The binder covered a patch made of helices and adjoining loops, where aromatic side chains lay among charged ones. This surface belonged to a STAS-like domain-containing protein from Gammaproteobacteria, and the binder was a helical minibinder of 68 residues. Every structure and every effect on binding described here came from computation, not from experiment.

Target sequence: MKTPILFIGDSFSDDPAGRYYTDGDGSGEEFREEVLRPLLSELNNLEINIDKNVEGYGSSFLVEAFGGLIKHGYFQNDELSKKIKISYSNIDYKFYKNKIQSYINEAKYNSEKYISTKSEAQKKGVFKGIIDKSFIQETLNEANGKYKQPHDR

Starting binder sequence: SPYSPRQARVMRLFRVLPSFMSEADRAKARDLAERGAAGDKEAEREGLQFLLDFAKRQTGDDELMKHQ

In the starting model, binder helix 1 laid L13, V16, L17 and F20 against the target's aromatic group of Y57, F95 and Y96. The same helix formed salt bridges from R6 and R9 to target D92, and from R15 to target E55. Binder Q58 and T59, in helix 3, also touched target F95, while binder D61, in the following loop, paired with target K94. At each step, a script made substitutions in the current lead, meaning the best binder so far.

With L17→F, the binder likely ranked below the starting design in predicted affinity. The helix 1 leucine had rested against target F95, whereas the variant could not be placed reliably on the target. Two aromatic rings can pack well together, but phenylalanine is larger and flatter than leucine and may not have fitted this space. Leucine stayed.

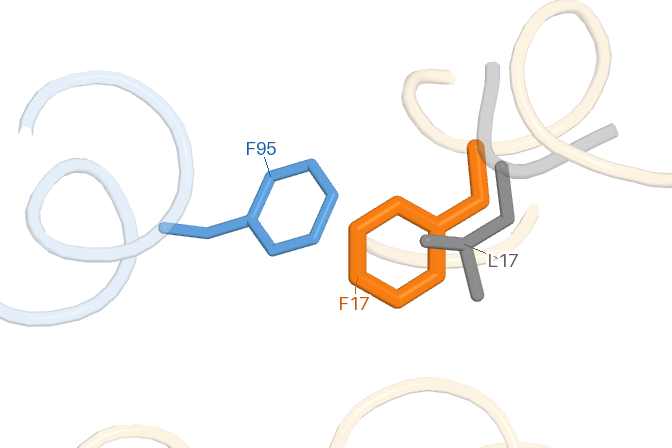
L17→F beside target F95, with the old side chain in gray, the new one in orange and the target in blue. Only one of the repeated predictions is pictured each time, with dashes for its possible hydrogen bonds; a bond that most other predictions lack is treated as absent in the text.

With L17→E, the binder was expected to bind less tightly. No dependable arrangement of the complex emerged, and the substitution was dropped. Glutamate would have put a charge where leucine met the ring of target F95, and shielding a charge from water is costly. Together, the two replacements suggested that both shape and nonpolar character mattered here.

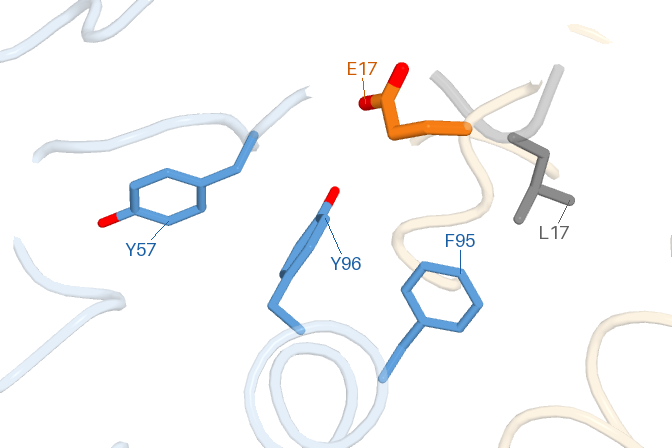
L17→E overlaid on the earlier pose, with target Y57, F95 and Y96.

The next step brought V16→I + S22→D, and predicted affinity improved greatly. In helix 1, valine had touched target Y57 and Y96, while isoleucine lay against target D92, Y93, F95 and Y96. Nearby contacts shifted too: binder R12 moved from target E55 to N90, binder L13 left target F95 and Y96 for D92, and binder R15 gained packing against target E55. Loop position 22 had no lasting contact before or after. Isoleucine's extra carbon plausibly filled the space among the rings better, although neither substitution was tested alone. The variant became the current lead.

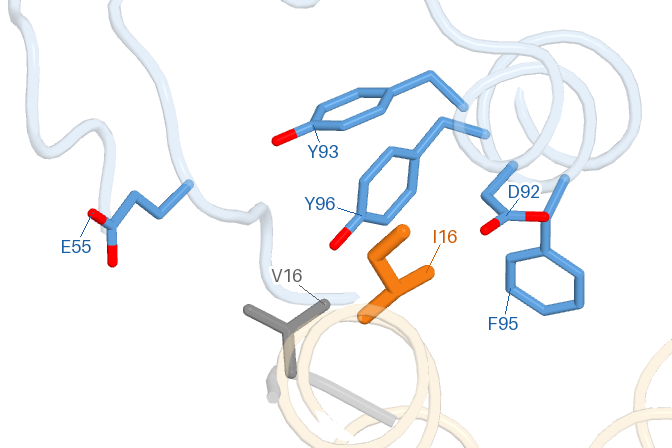
V16→I among target E55, D92, Y93, F95 and Y96, with the old binder overlaid on the new pose.

A55→S + L64→F made predicted binding much weaker. In the current lead, A55 in helix 3 touched target F95, and L64 in the C-terminal loop touched target D92. The variant had no well-defined position on the target and was set aside. A hydroxyl in a nonpolar contact, a bulky ring in the loop, or both could have been responsible.

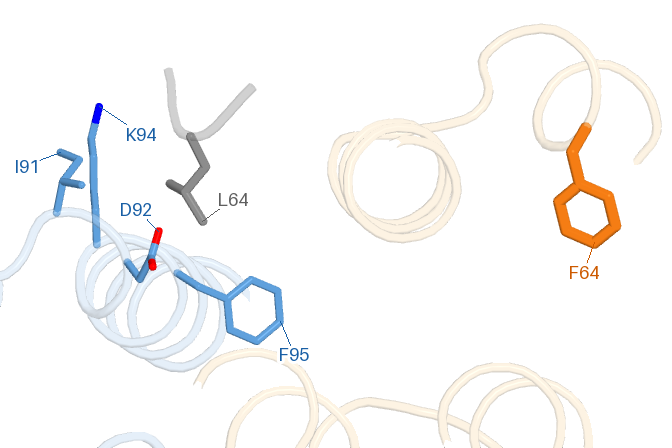
L64→F overlaid on the earlier pose, with target I91, D92, K94 and F95.

The R12→Y + A55→L variant was predicted to bind far less strongly. Binder R12, in helix 1, had formed a salt bridge to target D92, hydrogen-bonded to N90 and leaned on N90 and Y93. Tyrosine could not supply that charge, and leucine may have been too large where binder A55 met target F95. With the variant's placement uncertain, both explanations remained inferences, and neither substitution was kept.

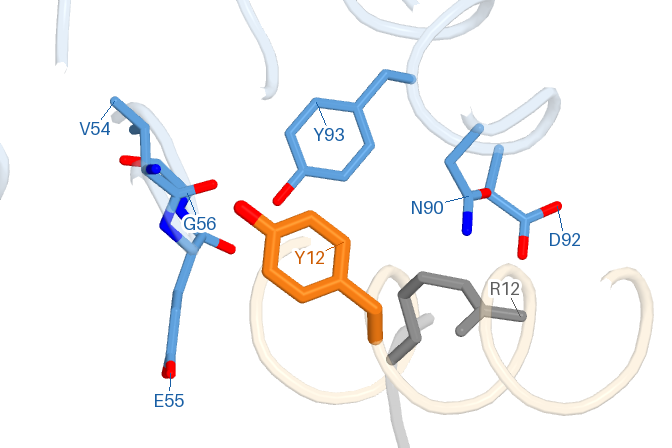
R12→Y overlaid on the earlier pose, with target E55, N90, D92 and Y93.

For predicted binding, L13→V + F20→A was very harmful. Both substitutions shortened helix 1 side chains: L13 had touched target D92, and F20 had nestled among target S59, F95, Y96 and K99. The variant gave no trustworthy complex and was discarded. Removing the ring might have left a hollow at the interface, while valine has less reach than leucine and favors helices less.

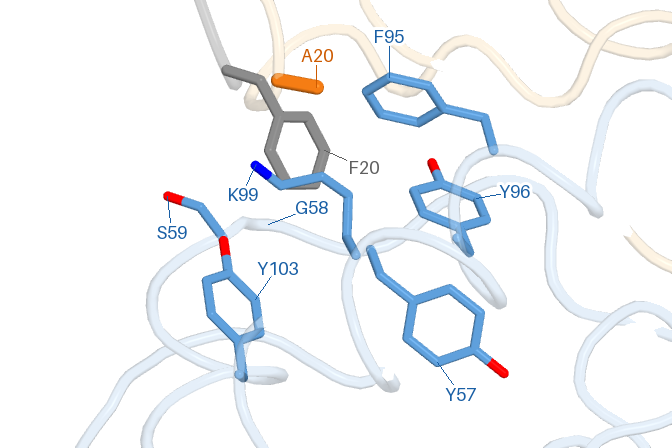
F20→A overlaid on the earlier pose, with target S59, F95, Y96 and K99.

With F20→L + A55→P, the binder likely ranked far below the current lead, which stayed in place. Both original residues had contacted target F95, and the new contacts could not be established. Leucine kept position 20 nonpolar but lacked the broad face of a ring. Proline, which cannot donate a backbone hydrogen bond, may also have distorted binder helix 3.

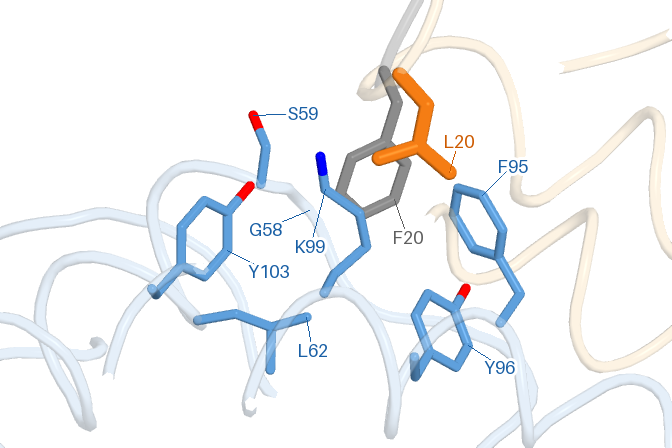
F20→L overlaid on the earlier pose, with target S59, L62, F95, Y96 and K99.

With E63→Q + Q68→Y, the binder was expected to bind much less tightly. Binder E63, in the C-terminal loop, had lain against target I91 and K94 and formed a salt bridge with that lysine. The terminal Q68 had no regular partner. Glutamine keeps roughly the shape of glutamate without its charge, so the lost pairing was a reasonable suspect, but the variant's binding geometry was unresolved and the tyrosine could not be cleared. Both were dropped.

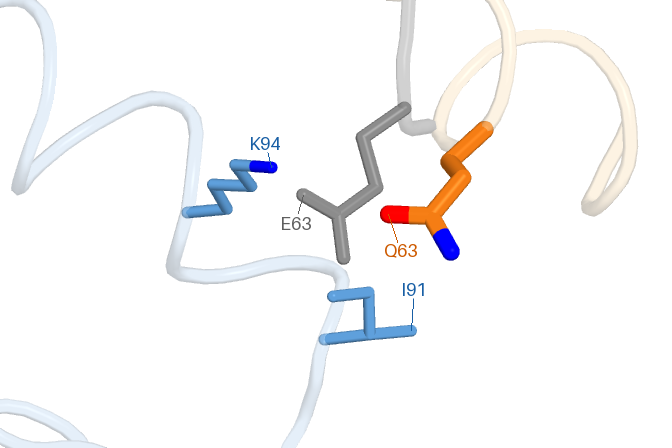
E63→Q beside target I91 and K94.

Then came L17→Y + F20→R, and predicted affinity worsened sharply. These helix 1 residues had both met target F95, with binder F20 also reaching target S59, Y96 and K99. No reliable complex was found, and the pair was rejected. A larger, hydroxyl-bearing ring at position 17 may have crowded the contact, and arginine would have brought positive charge near target K99.

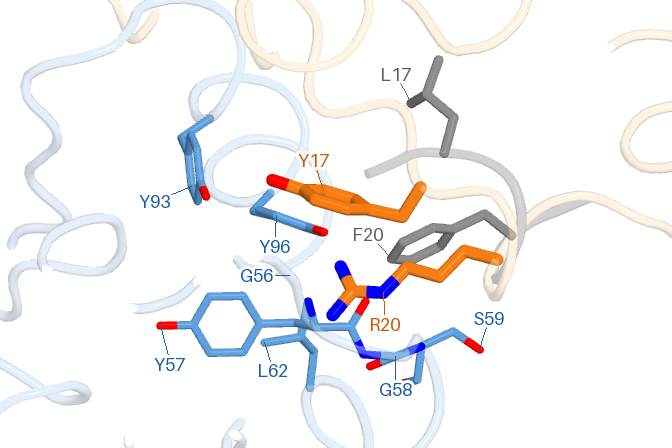
L17→Y + F20→R overlaid on the earlier pose, with target Y57, S59, L62, Y93 and Y96.

Q58→E + M65→A made modelled binding stronger. Binder position 58, in helix 3, stayed against target F95, but its hydrogen bond to target K99 became a salt bridge. Binder F54 also came into contact with target F95, while loop position 65 had no persistent contact in either form. The new charge pair offered the simplest explanation, though the alanine may have contributed indirectly. Both substitutions entered the current lead.

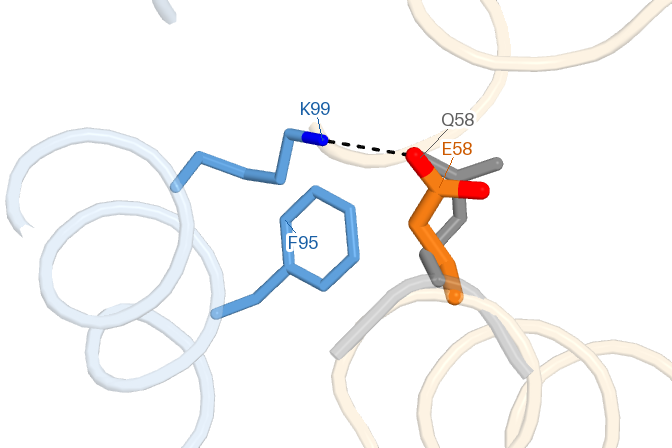
Q58→E beside target F95 and K99.

The S19→R + E23→A variant was expected to bind about as strongly as the current lead. In helix 1, serine had hydrogen-bonded to the backbone of target S59; arginine instead bonded to the backbone of target G56 and lay along G56 and G58. Binder R15 traded its salt bridge with target E55 for a hydrogen bond to Y93, and binder F20 gained contact with target G58. Position 23, in helix 2, stayed uninvolved. Gains and losses appeared to cancel, and the pair was not carried forward.

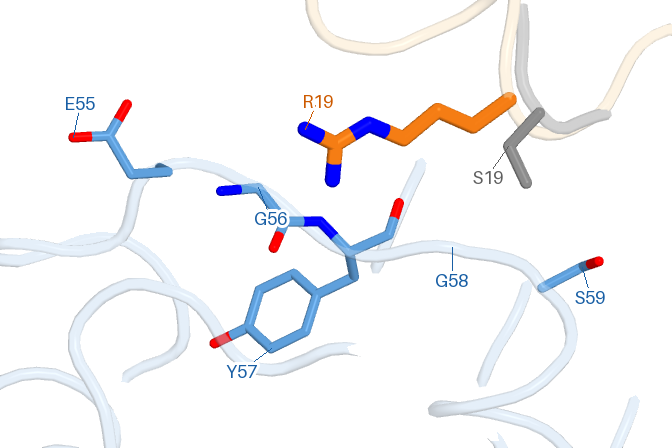
S19→R beside the target stretch from E55 to S59.

For binding to the target, L13→I + L64→A was predicted to be very damaging. The two leucines, one in helix 1 and one in the C-terminal loop, had both touched target D92. The variant could not be positioned with confidence and was abandoned. Isoleucine branches closer to the backbone and alanine is much shorter, so either could have loosened the fit around that aspartate.

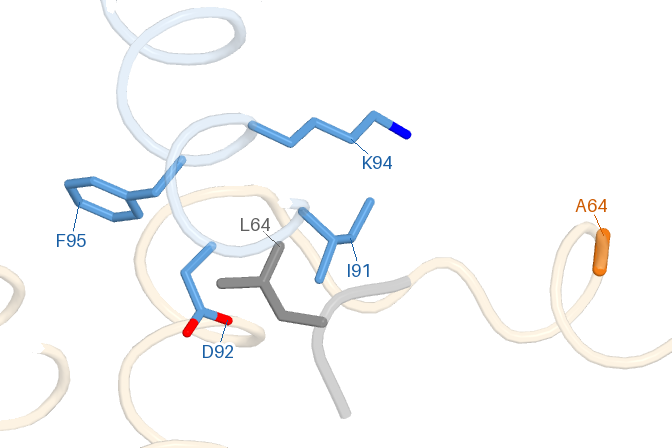
L64→A overlaid on the earlier pose, with target I91, D92, K94 and F95.

With F20→L alone, the binder likely ranked far below the current lead. The ring's contacts with target S59, F95, Y96 and K99 gave way to an uncertain placement. This step separated the leucine from the proline that had accompanied it earlier, and showed that it was sufficient for a large predicted loss. Being nonpolar was apparently not enough at position 20, and phenylalanine was retained.

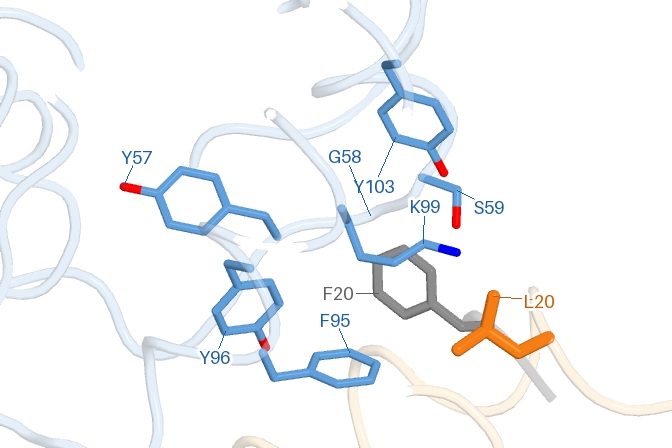
F20→L with target Y57, S59, F95, Y96, K99 and Y103.

With M11→K + E58→Q, the binder was expected to bind far less tightly. Binder M11, in helix 1, had made no sustained contact, while binder E58 had touched target F95 and paired with K99. The variant yielded no clear complex and was not kept. Glutamine removed the charge needed for that salt bridge, yet earlier leads had tolerated it, so the contacts did not fully explain a loss this large. Adding lysine to an arginine-rich helix may also have mattered.

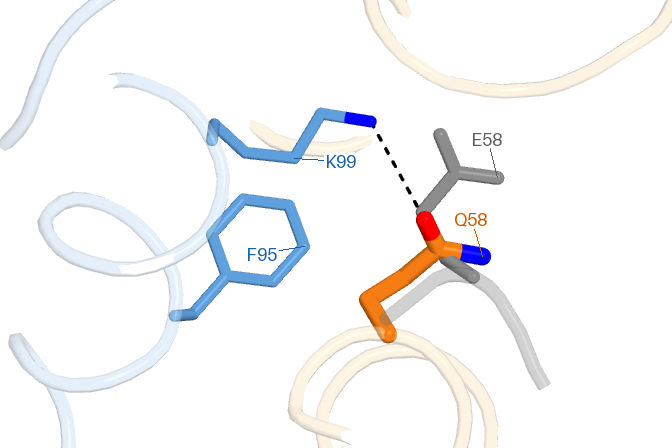
E58→Q beside target F95 and K99.

The next step brought A33→V, and predicted affinity improved. Neither residue at this helix 2 position made steady contact with the target. Elsewhere, binder S19 gained packing against target G58 and a further hydrogen bond to target S59. Valine may have adjusted the binder's internal packing and so the presentation of helix 1, but no direct contact explained the gain. The substitution joined the current lead.

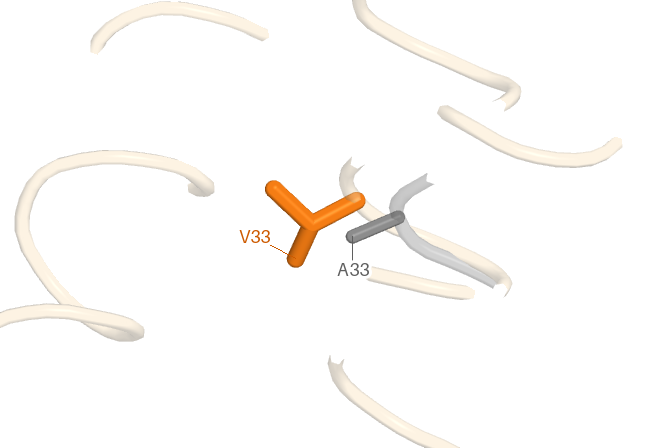
A33→V, with no target residue near enough to be drawn.

F20→Y + E63→Q made computed binding much weaker. Tyrosine added a hydroxyl to the ring that had sat among target S59, F95, Y96 and K99, and glutamine removed the charge that had paired with target K94. The variant's contacts were indeterminate, and it was dropped. E63→Q had now appeared in two large losses, but always with a companion, so its own share remained unknown.

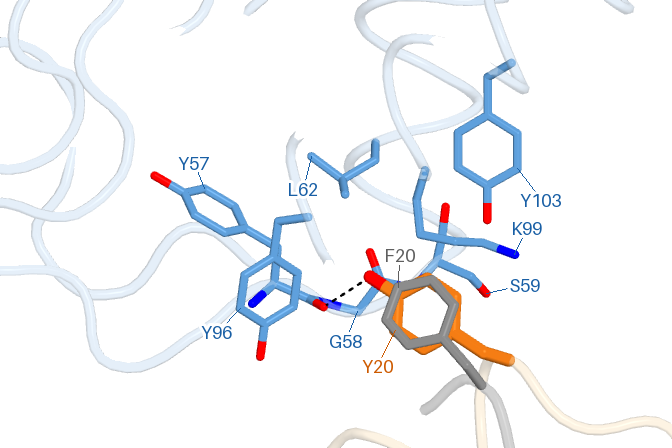
F20→Y with target Y57, S59, L62, Y96, K99 and Y103.

The R12→K variant was predicted to bind less strongly. Arginine had touched target N90 and formed a salt bridge with D92, whereas lysine turned to target Y93, resting against it and forming a hydrogen bond. Binder S19 also lost its newly gained contacts with target G58 and S59. Positive charge alone seemed insufficient, perhaps because the site suited arginine's longer reach and flat, forked tip. Arginine stayed.

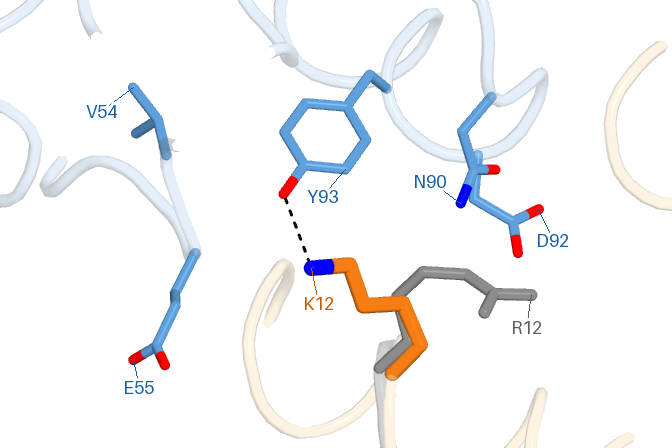
R12→K with target V54, E55, N90, D92 and Y93.

For predicted binding, I16→W + L64→K was very harmful. Binder I16 had fitted among target D92, Y93, F95 and Y96, with a backbone hydrogen bond to Y96, and tryptophan may simply have been too large there. Lysine at binder position 64 might in principle have paired with target D92, but there was no credible complex to show it. The current lead was unchanged.

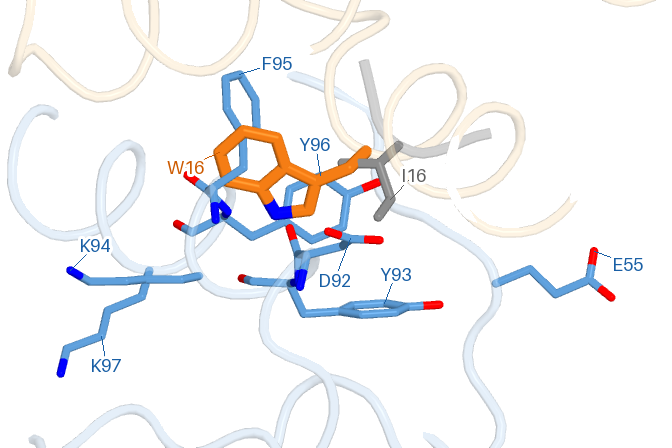
I16→W overlaid on the earlier pose, with target D92, Y93, F95 and Y96.

With R9→N + E63→L, the binder likely ranked far below the current lead. In helix 1, R9 had formed a salt bridge with target D92, and the shorter, neutral asparagine held no stable contact. In the loop, leucine touched target K94 and F95 but gave up glutamate's contact with I91 and its salt bridge to K94. Binder R12, L13, R15 and F20 also rearranged their contacts. The new packing apparently could not make up for the lost charge pairs, and the variant was rejected.

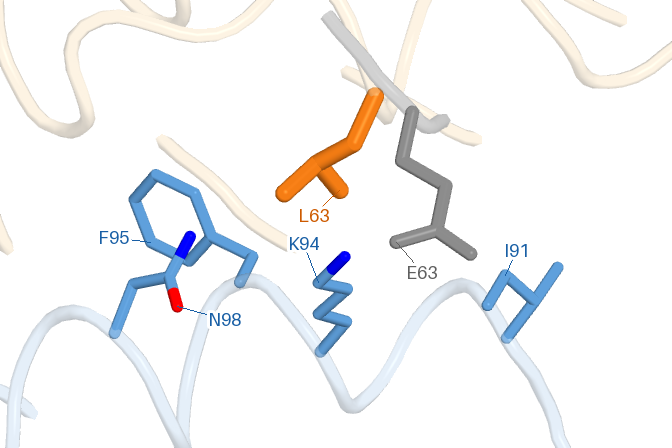
E63→L with target I91, K94, F95 and N98.

The best design overall carried V16→I + S22→D + A33→V + Q58→E + M65→A. It was predicted to bind far better than the starting binder, and its interface was modelled with confidence.

Final binder sequence: SPYSPRQARVMRLFRILPSFMDEADRAKARDLVERGAAGDKEAEREGLQFLLDFAKRETGDDELAKHQ

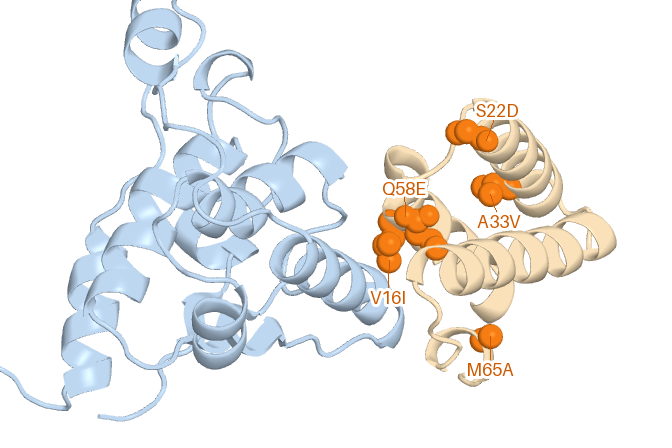
The whole final complex, with the target in pale blue, the binder in pale orange and the side chains that differ from the start as orange spheres.

The predictions favored a closely fitted nonpolar center over target F95 and Y96, built from binder I16, L17 and F20. The evidence was most direct for phenylalanine at 20, which leucine could not replace, and for leucine at 17, which outranked both phenylalanine and glutamate. Isoleucine at 16 belonged to the pair that gave the largest gain. Alanine at binder position 55, against target F95, and leucines at 13 and 64, against target D92, also seemed worth keeping, although they were changed only in pairs.

Around that center, the predictions favored complementary charges: binder arginines at 9 and 12 for target D92 and at 15 for target E55, glutamate at 58 for target K99, and acidic residues at 61 and 63 for target K94. Binder position 19 appeared more tolerant, and valine at 33 helped from outside the interface. The changes to avoid, by the same predictions, were adding large rings or charge to the nonpolar center, shrinking the side chain at position 20, and removing the salt bridges at the rim, even through a substitution as mild as arginine to lysine.